Mutations in a nanobody against an Algoriphagus CheY-like receiver domain

Target sequence: MQILLIEDDLLEQARFSQTLALLHFEIIIIHAEDGQEALDILTTAKTLPNLILLDLNMPRLNGIEFLKKIRTMPNLKLIPVVVFSTSTNLSDINSCYELGIASFIQKPFDHKLYKETVKSLINYWSIRTLHTITPK

Starting nanobody, numbered sequentially: QVQLVESGGGLVQPGGSLRLSCAASGFTFSDARMNWYRQVPGQGLEWVTSIYLSGITYYADSVKGRFTVSRDNPKSTVSLQMNSLKPEDTGVYYCMAKDIFIINLYHWGQGTQVTVSS

A model of the two together, with the target as the first chain:
Amino acid sequence: MQILLIEDDLLEQARFSQTLALLHFEIIIIHAEDGQEALDILTTAKTLPNLILLDLNMPRLNGIEFLKKIRTMPNLKLIPVVVFSTSTNLSDINSCYELGIASFIQKPFDHKLYKETVKSLINYWSIRTLHTITPK
Amino acid sequence: QVQLVESGGGLVQPGGSLRLSCAASGFTFSDARMNWYRQVPGQGLEWVTSIYLSGITYYADSVKGRFTVSRDNPKSTVSLQMNSLKPEDTGVYYCMAKDIFIINLYHWGQGTQVTVSS
């Protein structure tokens, strides 16, 4: 399974990567520091990610603008997006769901809960990807 | 084997202009987002501008309208045109390349000094 992680904070990126390693998951991570880099990846990559993990707290092309862009692109609009953010802003949550995100997950501060959250996220999407992918 | 070499720094009066250049070798330049950072005396490292694979550019608020970044993929160079320079722009300017496909792959130059003083 290949995940595109969109995260501008390098410490948060390292935290996610280290957590996957501790859980012994065979996950390929591609990292974008903002929405514009994510678009560059998605439009030039030979293979598309199975899942996009999106942080909303980005200083440039923000998460909502990024979502709007990929929802207009036929080959990208069906890639599931999970928002993984510290934000609890109800307006942001509602806007993301209106743009067709699969889930909004609040990023836990507690390290044990963070690890459990990542484990659940990967286990769910690994099973769902196997059941929802149709050969084309 | 990977190298980023900045050039074009120097002393300039307020209101003047400088053009910085960064020559890259040893990696796939066309797969990298290219960036300029600066170390201003008494402050931490500050992001100045980025130029993406698509050619789209972003600038820090402090330099918008005065600075222009460009890239030349065939020559593996990125340039920074700095106009209307202010004393606050004084610092060491670094070129940085981030590979968009290989996680945690960053390349930094050694920096070039820009001094804006009357």

All structures, and all gains, losses or neutral effects on binding, are computed rather than measured.

Trial 1. The binder with Leu53 to Phe, in CDR2, should bind far less avidly than the reference, here the starting design. Leu53 rests against target Asp40 and hydrogen-bonds to it through the backbone. The variant has no reliable pose, suggesting that a ring is too bulky beside this helix.

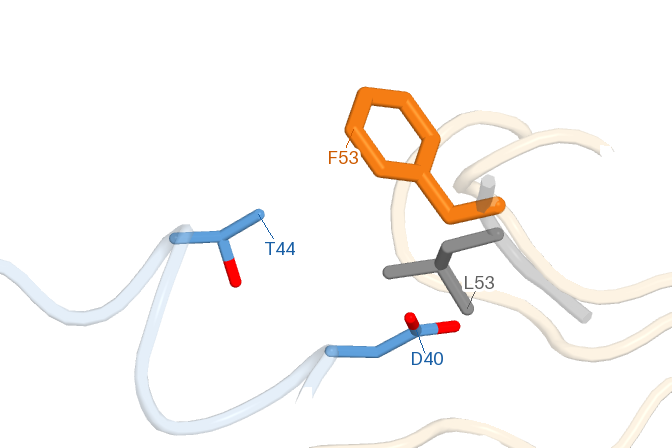
Leu53 to Phe near target Asp40 and Thr44, with the old side chain gray, the new one orange and target residues blue. In every panel, a dashed line is a polar contact in that particular model; the discussion ignores those that don't recur across predictions.

Trial 2. Here Phe101 to Val, in CDR3, lowers predicted binding. Phe101 lies against target Thr44 and Ala45, whereas valine makes no stable contact, probably for lack of reach. Binder Lys98 gains a salt bridge to target Glu33 but loses its hydrogen bond to the target His31 backbone, and binder Ile103 leaves target Gln13 and Ile29.

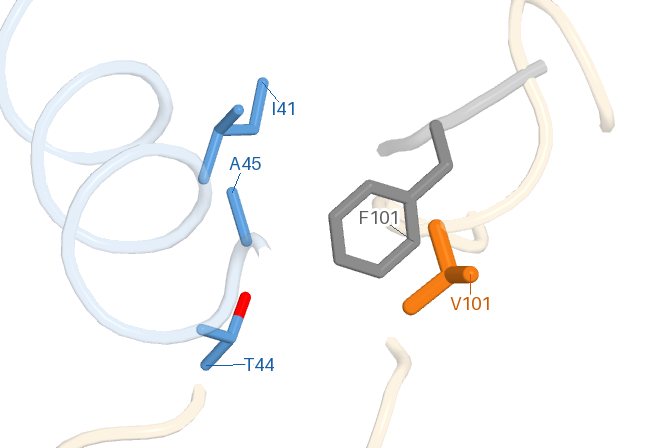
Phe101 to Val beside target Ile41, Thr44 and Ala45.

Trial 3. For predicted binding, Tyr52 to Asp in CDR2 is strongly detrimental. Tyr52 hydrogen-bonds to target Asp34 and Arg60 and covers Asp34, Gln36 and Glu37. The variant does not dock convincingly, plausibly because aspartate removes the ring and brings negative charge to an acidic patch.

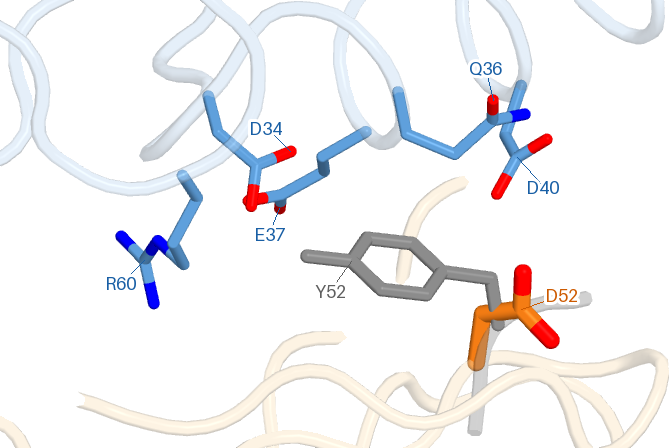
Tyr52 to Asp with target Asp34, Gln36, Glu37, Asp40 and Arg60.

Trial 4. With Ile100 to Gln in CDR3, the binder should bind much less avidly. Ile100 sits against Glu37, Asp40 and Ile41 of the target helix, and its replacement leaves the pose uncertain. A flexible, polar side chain probably fits poorly against Ile41 and the carbon portions of the two acids.

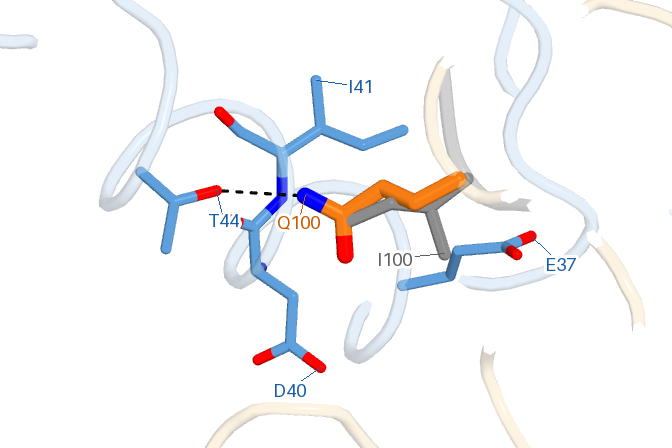
Ile100 to Gln against target Glu37, Asp40, Ile41 and Thr44.

Trial 5. Together, Ile56 to His in CDR2 and Lys98 to His and Tyr106 to Arg in CDR3 sharply lower predicted binding. In the reference, Ile56 touches target Gln36, Lys98 bonds to target Glu37 and the His31 backbone, and Tyr106 hydrogen-bonds to target Glu33. No dependable complex emerges. Mostly uncharged histidine is a poor salt-bridge partner, but the three effects cannot be separated.

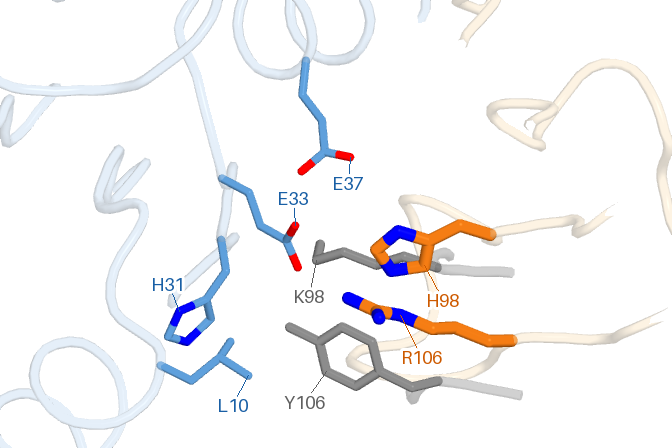
Lys98 to His and Tyr106 to Arg near target Leu10, His31, Glu33 and Glu37.

Trial 6. In the prediction, combining Ser54 to Arg in CDR2 with Ile103 to Phe and Leu105 to Ala in CDR3 is beneficial. Ser54 only grazes target Gln36 and Asp40, while the longer arginine hydrogen-bonds to target Thr43. Phe103 retains isoleucine's contacts with target Gln13, Ile29 and His31 and adds Ser17, spanning helix and strand. Neither residue at binder position 105 engages the target steadily. Either new contact could contribute, and all three mutations enter the reference.

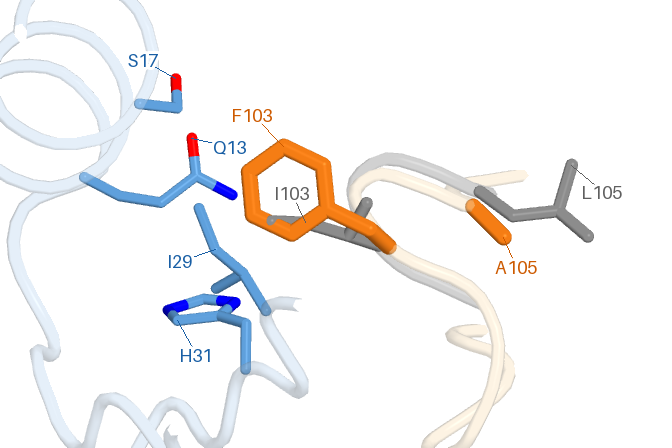
Ile103 to Phe and Leu105 to Ala, with target Gln13, Ser17, Ile29 and His31.

Trial 7. The binder with Tyr52 to Arg, Arg54 to Lys and Tyr58 to Ser, all in CDR2, should bind far less avidly than the new reference. The mutations replace Tyr52 at target Asp34 and Arg60, the Arg54 partner of target Thr43, and the Tyr58 ring against target Gln36 and Arg60. The variant cannot be placed with confidence. Losing two rings may be responsible, though no mutation is isolated here.

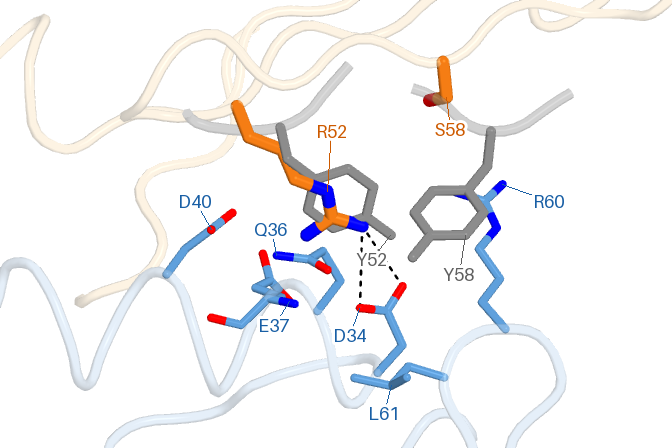
Tyr52 to Arg and Tyr58 to Ser near target Asp34, Gln36, Glu37, Asp40, Arg60 and Leu61.

Trial 8. On this reference, Phe101 to Val greatly lowers predicted binding. Phe101 now contacts target Ile41 as well as Thr44 and Ala45, and valine holds none of them. Binder Lys98 again loses its bond to the target His31 backbone, and binder Phe103 releases target Ser17 and Ile29. The ring at 101 thus appears to seat much of CDR3.

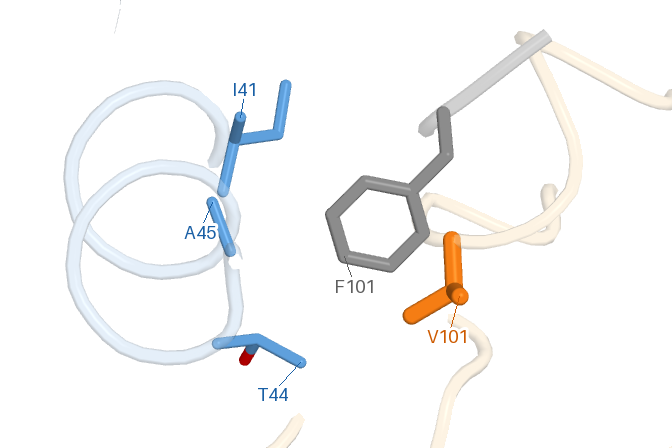
Phe101 to Val next to target Ile41, Thr44 and Ala45.

Trial 9. As far as modelled binding goes, Lys98 to Tyr is highly detrimental. Lys98 lies along target Glu33 and Glu37, forming a salt bridge with the latter and a hydrogen bond to the His31 backbone. Tyrosine yields no credible pose, consistent with a site that needs a slender, positively charged side chain.

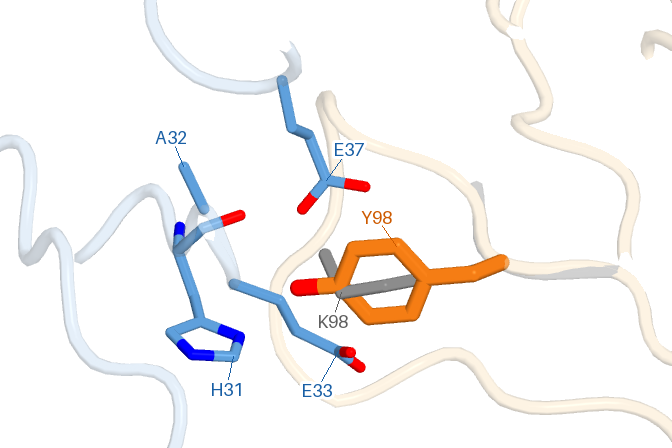
Lys98 to Tyr, laid onto the reference pose, with target His31, Ala32, Glu33 and Glu37.

Trial 10. With Arg33 to Gly in CDR1, Ile100 to Val and Phe101 to Tyr, the binder should bind much less avidly. Binder Arg33 forms salt bridges with target Glu33 and Glu37, which glycine cannot make. The other mutations shrink one side chain and add a hydroxyl to another beside target Ile41. The pose becomes unreliable, and any of the three could contribute.

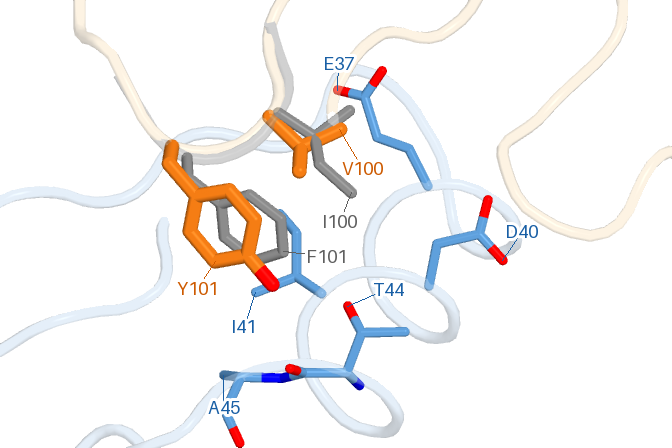
Ile100 to Val and Phe101 to Tyr, laid onto the reference pose, with target Glu37, Asp40, Ile41, Thr44 and Ala45.

Trial 11. Here Tyr106 to Phe steeply lowers expected binding. Tyr106 rests on target Leu10 and Glu33 and hydrogen-bonds to Glu33. Removing only the hydroxyl leaves no trustworthy pose, which implies that this bond matters and that the ring alone is insufficient.

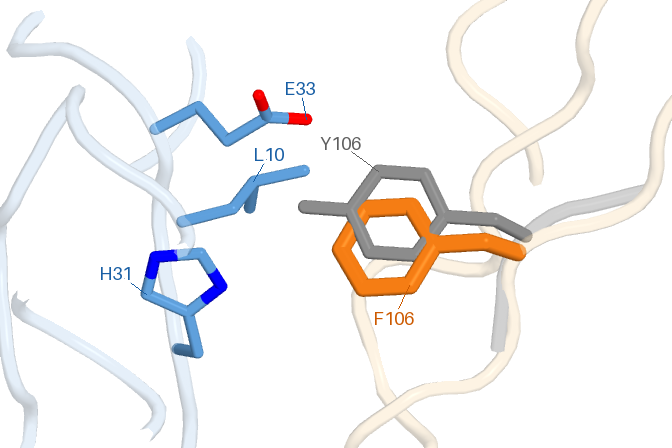
Tyr106 to Phe beside target Leu10, His31 and Glu33.

Trial 12. For predicted binding, Phe103 to Val is detrimental. Phenylalanine covers target Gln13, Ser17, Ile29 and His31, but valine merely brushes His31. Binder Tyr58 gains a hydrogen bond to target Gln36, while binder Lys98 loses its bond to the target His31 backbone and binder Phe101 leaves target Ala45. This patch seems to need a larger hydrophobic side chain.

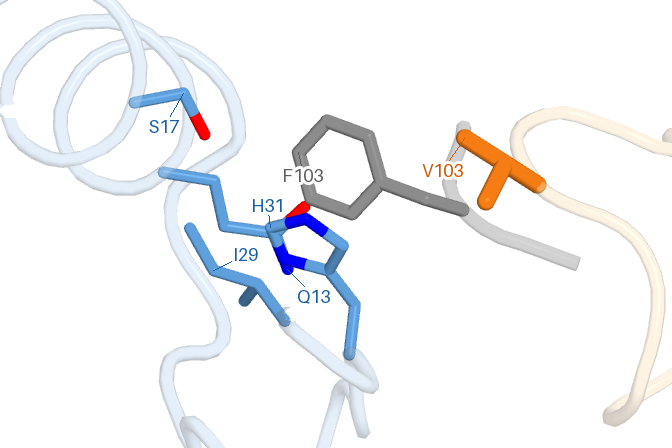
Phe103 to Val facing target Gln13, Ser17, Ile29 and His31.

Trial 13. The binder with Arg54 to Lys should bind more avidly than the reference. Lysine preserves the positive charge and the hydrogen bond to target Thr43, and binder Tyr52 gains packing against target Arg60. These similar contacts do not clearly explain the improvement. Lys54 is carried forward, and its result alone points to the tyrosine replacements as the likely problem in trial 7.

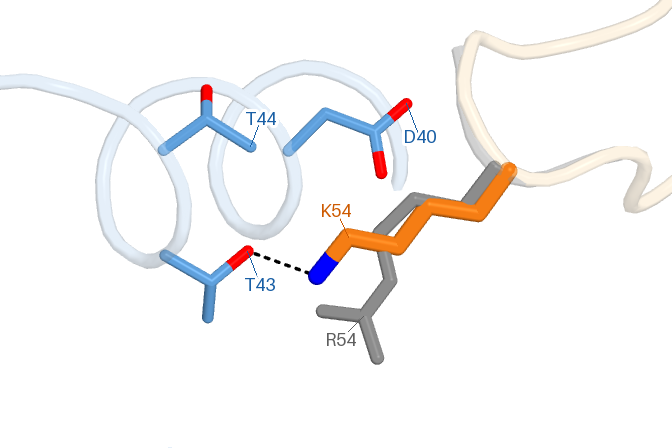
Arg54 to Lys near target Asp40, Thr43 and Thr44.

Trial 14. Here Leu53 to Val raises predicted binding. Leucine packs against target Asp40 and bonds to it through the backbone, whereas valine scarcely meets it, and binder Tyr52 loses its packing against target Arg60. The contacts therefore do not account for the gain, although the result with phenylalanine also suggests that less bulk suits this position. Val53 joins the reference.

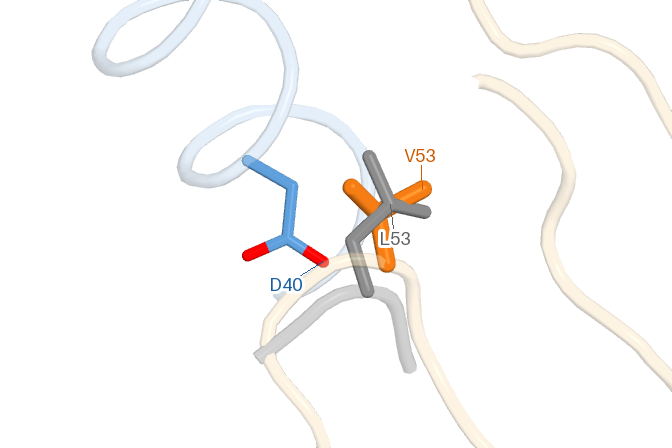
Leu53 to Val beside target Asp40.

Trial 15. In the model, the combination of Tyr52 to Leu, Ile56 to Phe and Ile100 to Tyr is severely detrimental to binding. Leucine cannot supply the hydrogen bonds of Tyr52 to target Asp34 and Arg60. The new rings may also crowd target Gln36 and Ile41, which the two isoleucines contact. With no secure pose, these remain untested explanations.

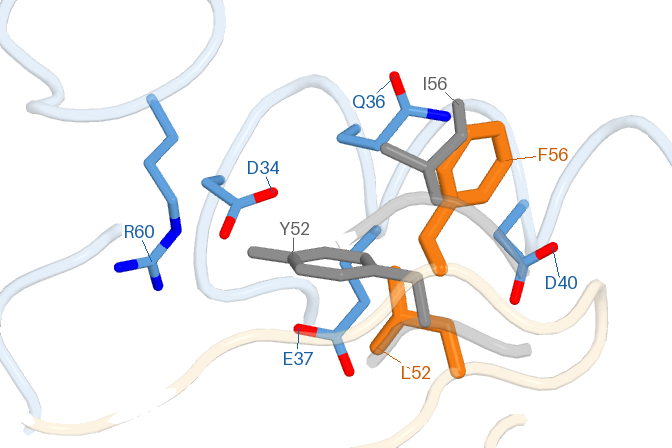
Tyr52 to Leu and Ile56 to Phe near target Asp34, Gln36, Glu37, Asp40 and Arg60.

Trial 16. With Tyr58 to Gln, Ile100 to Asn and Phe103 to Met, the binder should bind far less avidly. The original side chains cover target Gln36 and Arg60, the helix around Ile41, and the patch around Ile29, respectively. No convincing complex results. Asn100 echoes the polar substitution of trial 4, but the loss of two rings may matter as well.

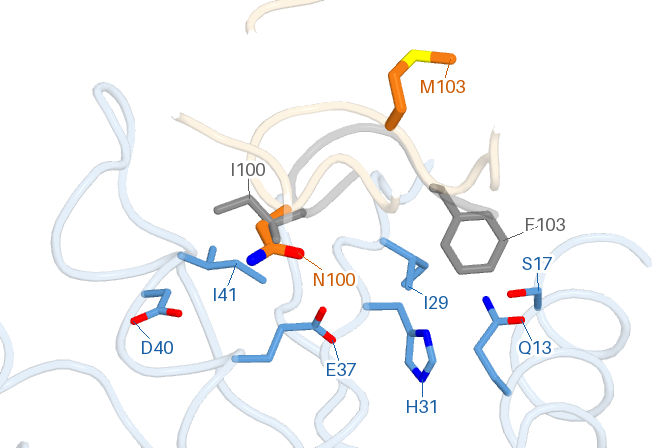
Ile100 to Asn and Phe103 to Met with target Gln13, Ser17, Ile29, His31, Glu37, Asp40 and Ile41.

Trial 17. Together, Arg33 to Asn, Asn104 to Ser in CDR3 and Tyr106 to Leu greatly lower predicted binding. Binder Asn104 has only marginal contact with target Gln13, but binder Arg33 and Tyr106 both bond to target Glu33, and Arg33 also pairs with target Glu37. The variant has no dependable pose, plausibly because these acids lose their partners.

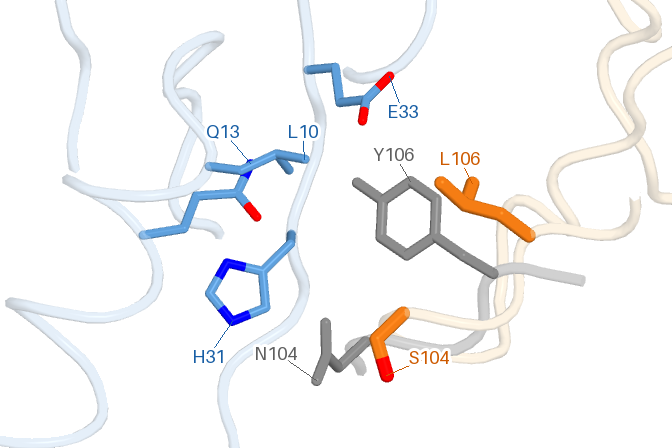
Tyr106 to Leu and Asn104 to Ser near target Leu10, Gln13, His31 and Glu33.

Trial 18. For expected binding, Tyr52 to Asn with Ile56 to Met and Tyr106 to Phe is strongly detrimental. The mutations remove the ring over target Asp34, Gln36 and Glu37, alter a contact with Gln36, and delete the hydroxyl bonded to target Glu33. The pose is unresolved. Phe106 alone has a comparable effect in trial 11, so little can be inferred about the other two.

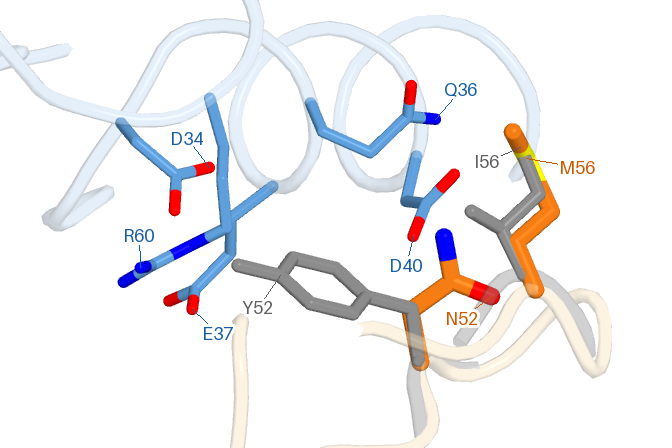
Tyr52 to Asn and Ile56 to Met, laid onto the reference pose, with target Asp34, Gln36, Glu37, Asp40 and Arg60.

The best design is that of trial 14, carrying Leu53 to Val, Ser54 to Lys, Ile103 to Phe and Leu105 to Ala. It is predicted to bind far better than the starting nanobody, with a confidently modelled interface.

Final sequence: QVQLVESGGGLVQPGGSLRLSCAASGFTFSDARMNWYRQVPGQGLEWVTSIYVKGITYYADSVKGRFTVSRDNPKSTVSLQMNSLKPEDTGVYYCMAKDIFIFNAYHWGQGTQVTVSS

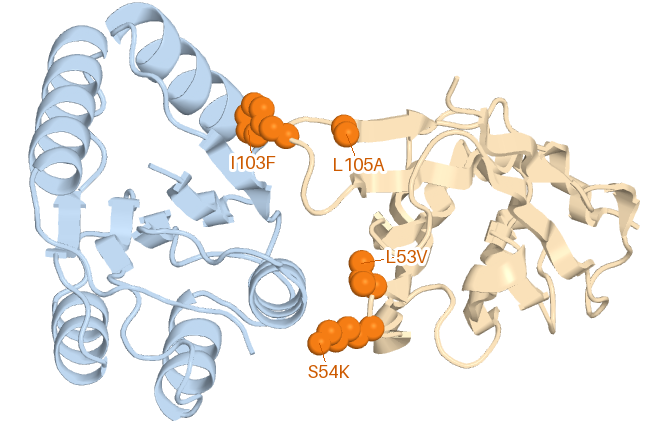
The final complex, with the target pale blue, the binder pale orange and side chains that differ from the start as orange spheres.

The predictions favor a binder that meets the target's acidic Glu33, Asp34 and Glu37 with positive charges and tyrosine hydroxyls. Single mutations support binder Lys98, Tyr52 and Tyr106 in these roles. Binder Arg33 adds salt bridges, and Ile56 and Tyr58 cover target Gln36, but these three are varied only in combinations. Hydrophobic CDR3 side chains carry the rest of the interface: Ile100 and Phe101 around target Ile41, and Phe103 across target Gln13, Ser17, Ile29 and His31. In CDR2, the predictions prefer a compact valine at 53 and, at 54, a lysine that reaches target Thr43. They disfavor a bulky ring at 53, an acid at 52, an uncharged ring at 98, a polar residue at 100, shrinking 101 or 103 to valine, and removing the hydroxyl at 106.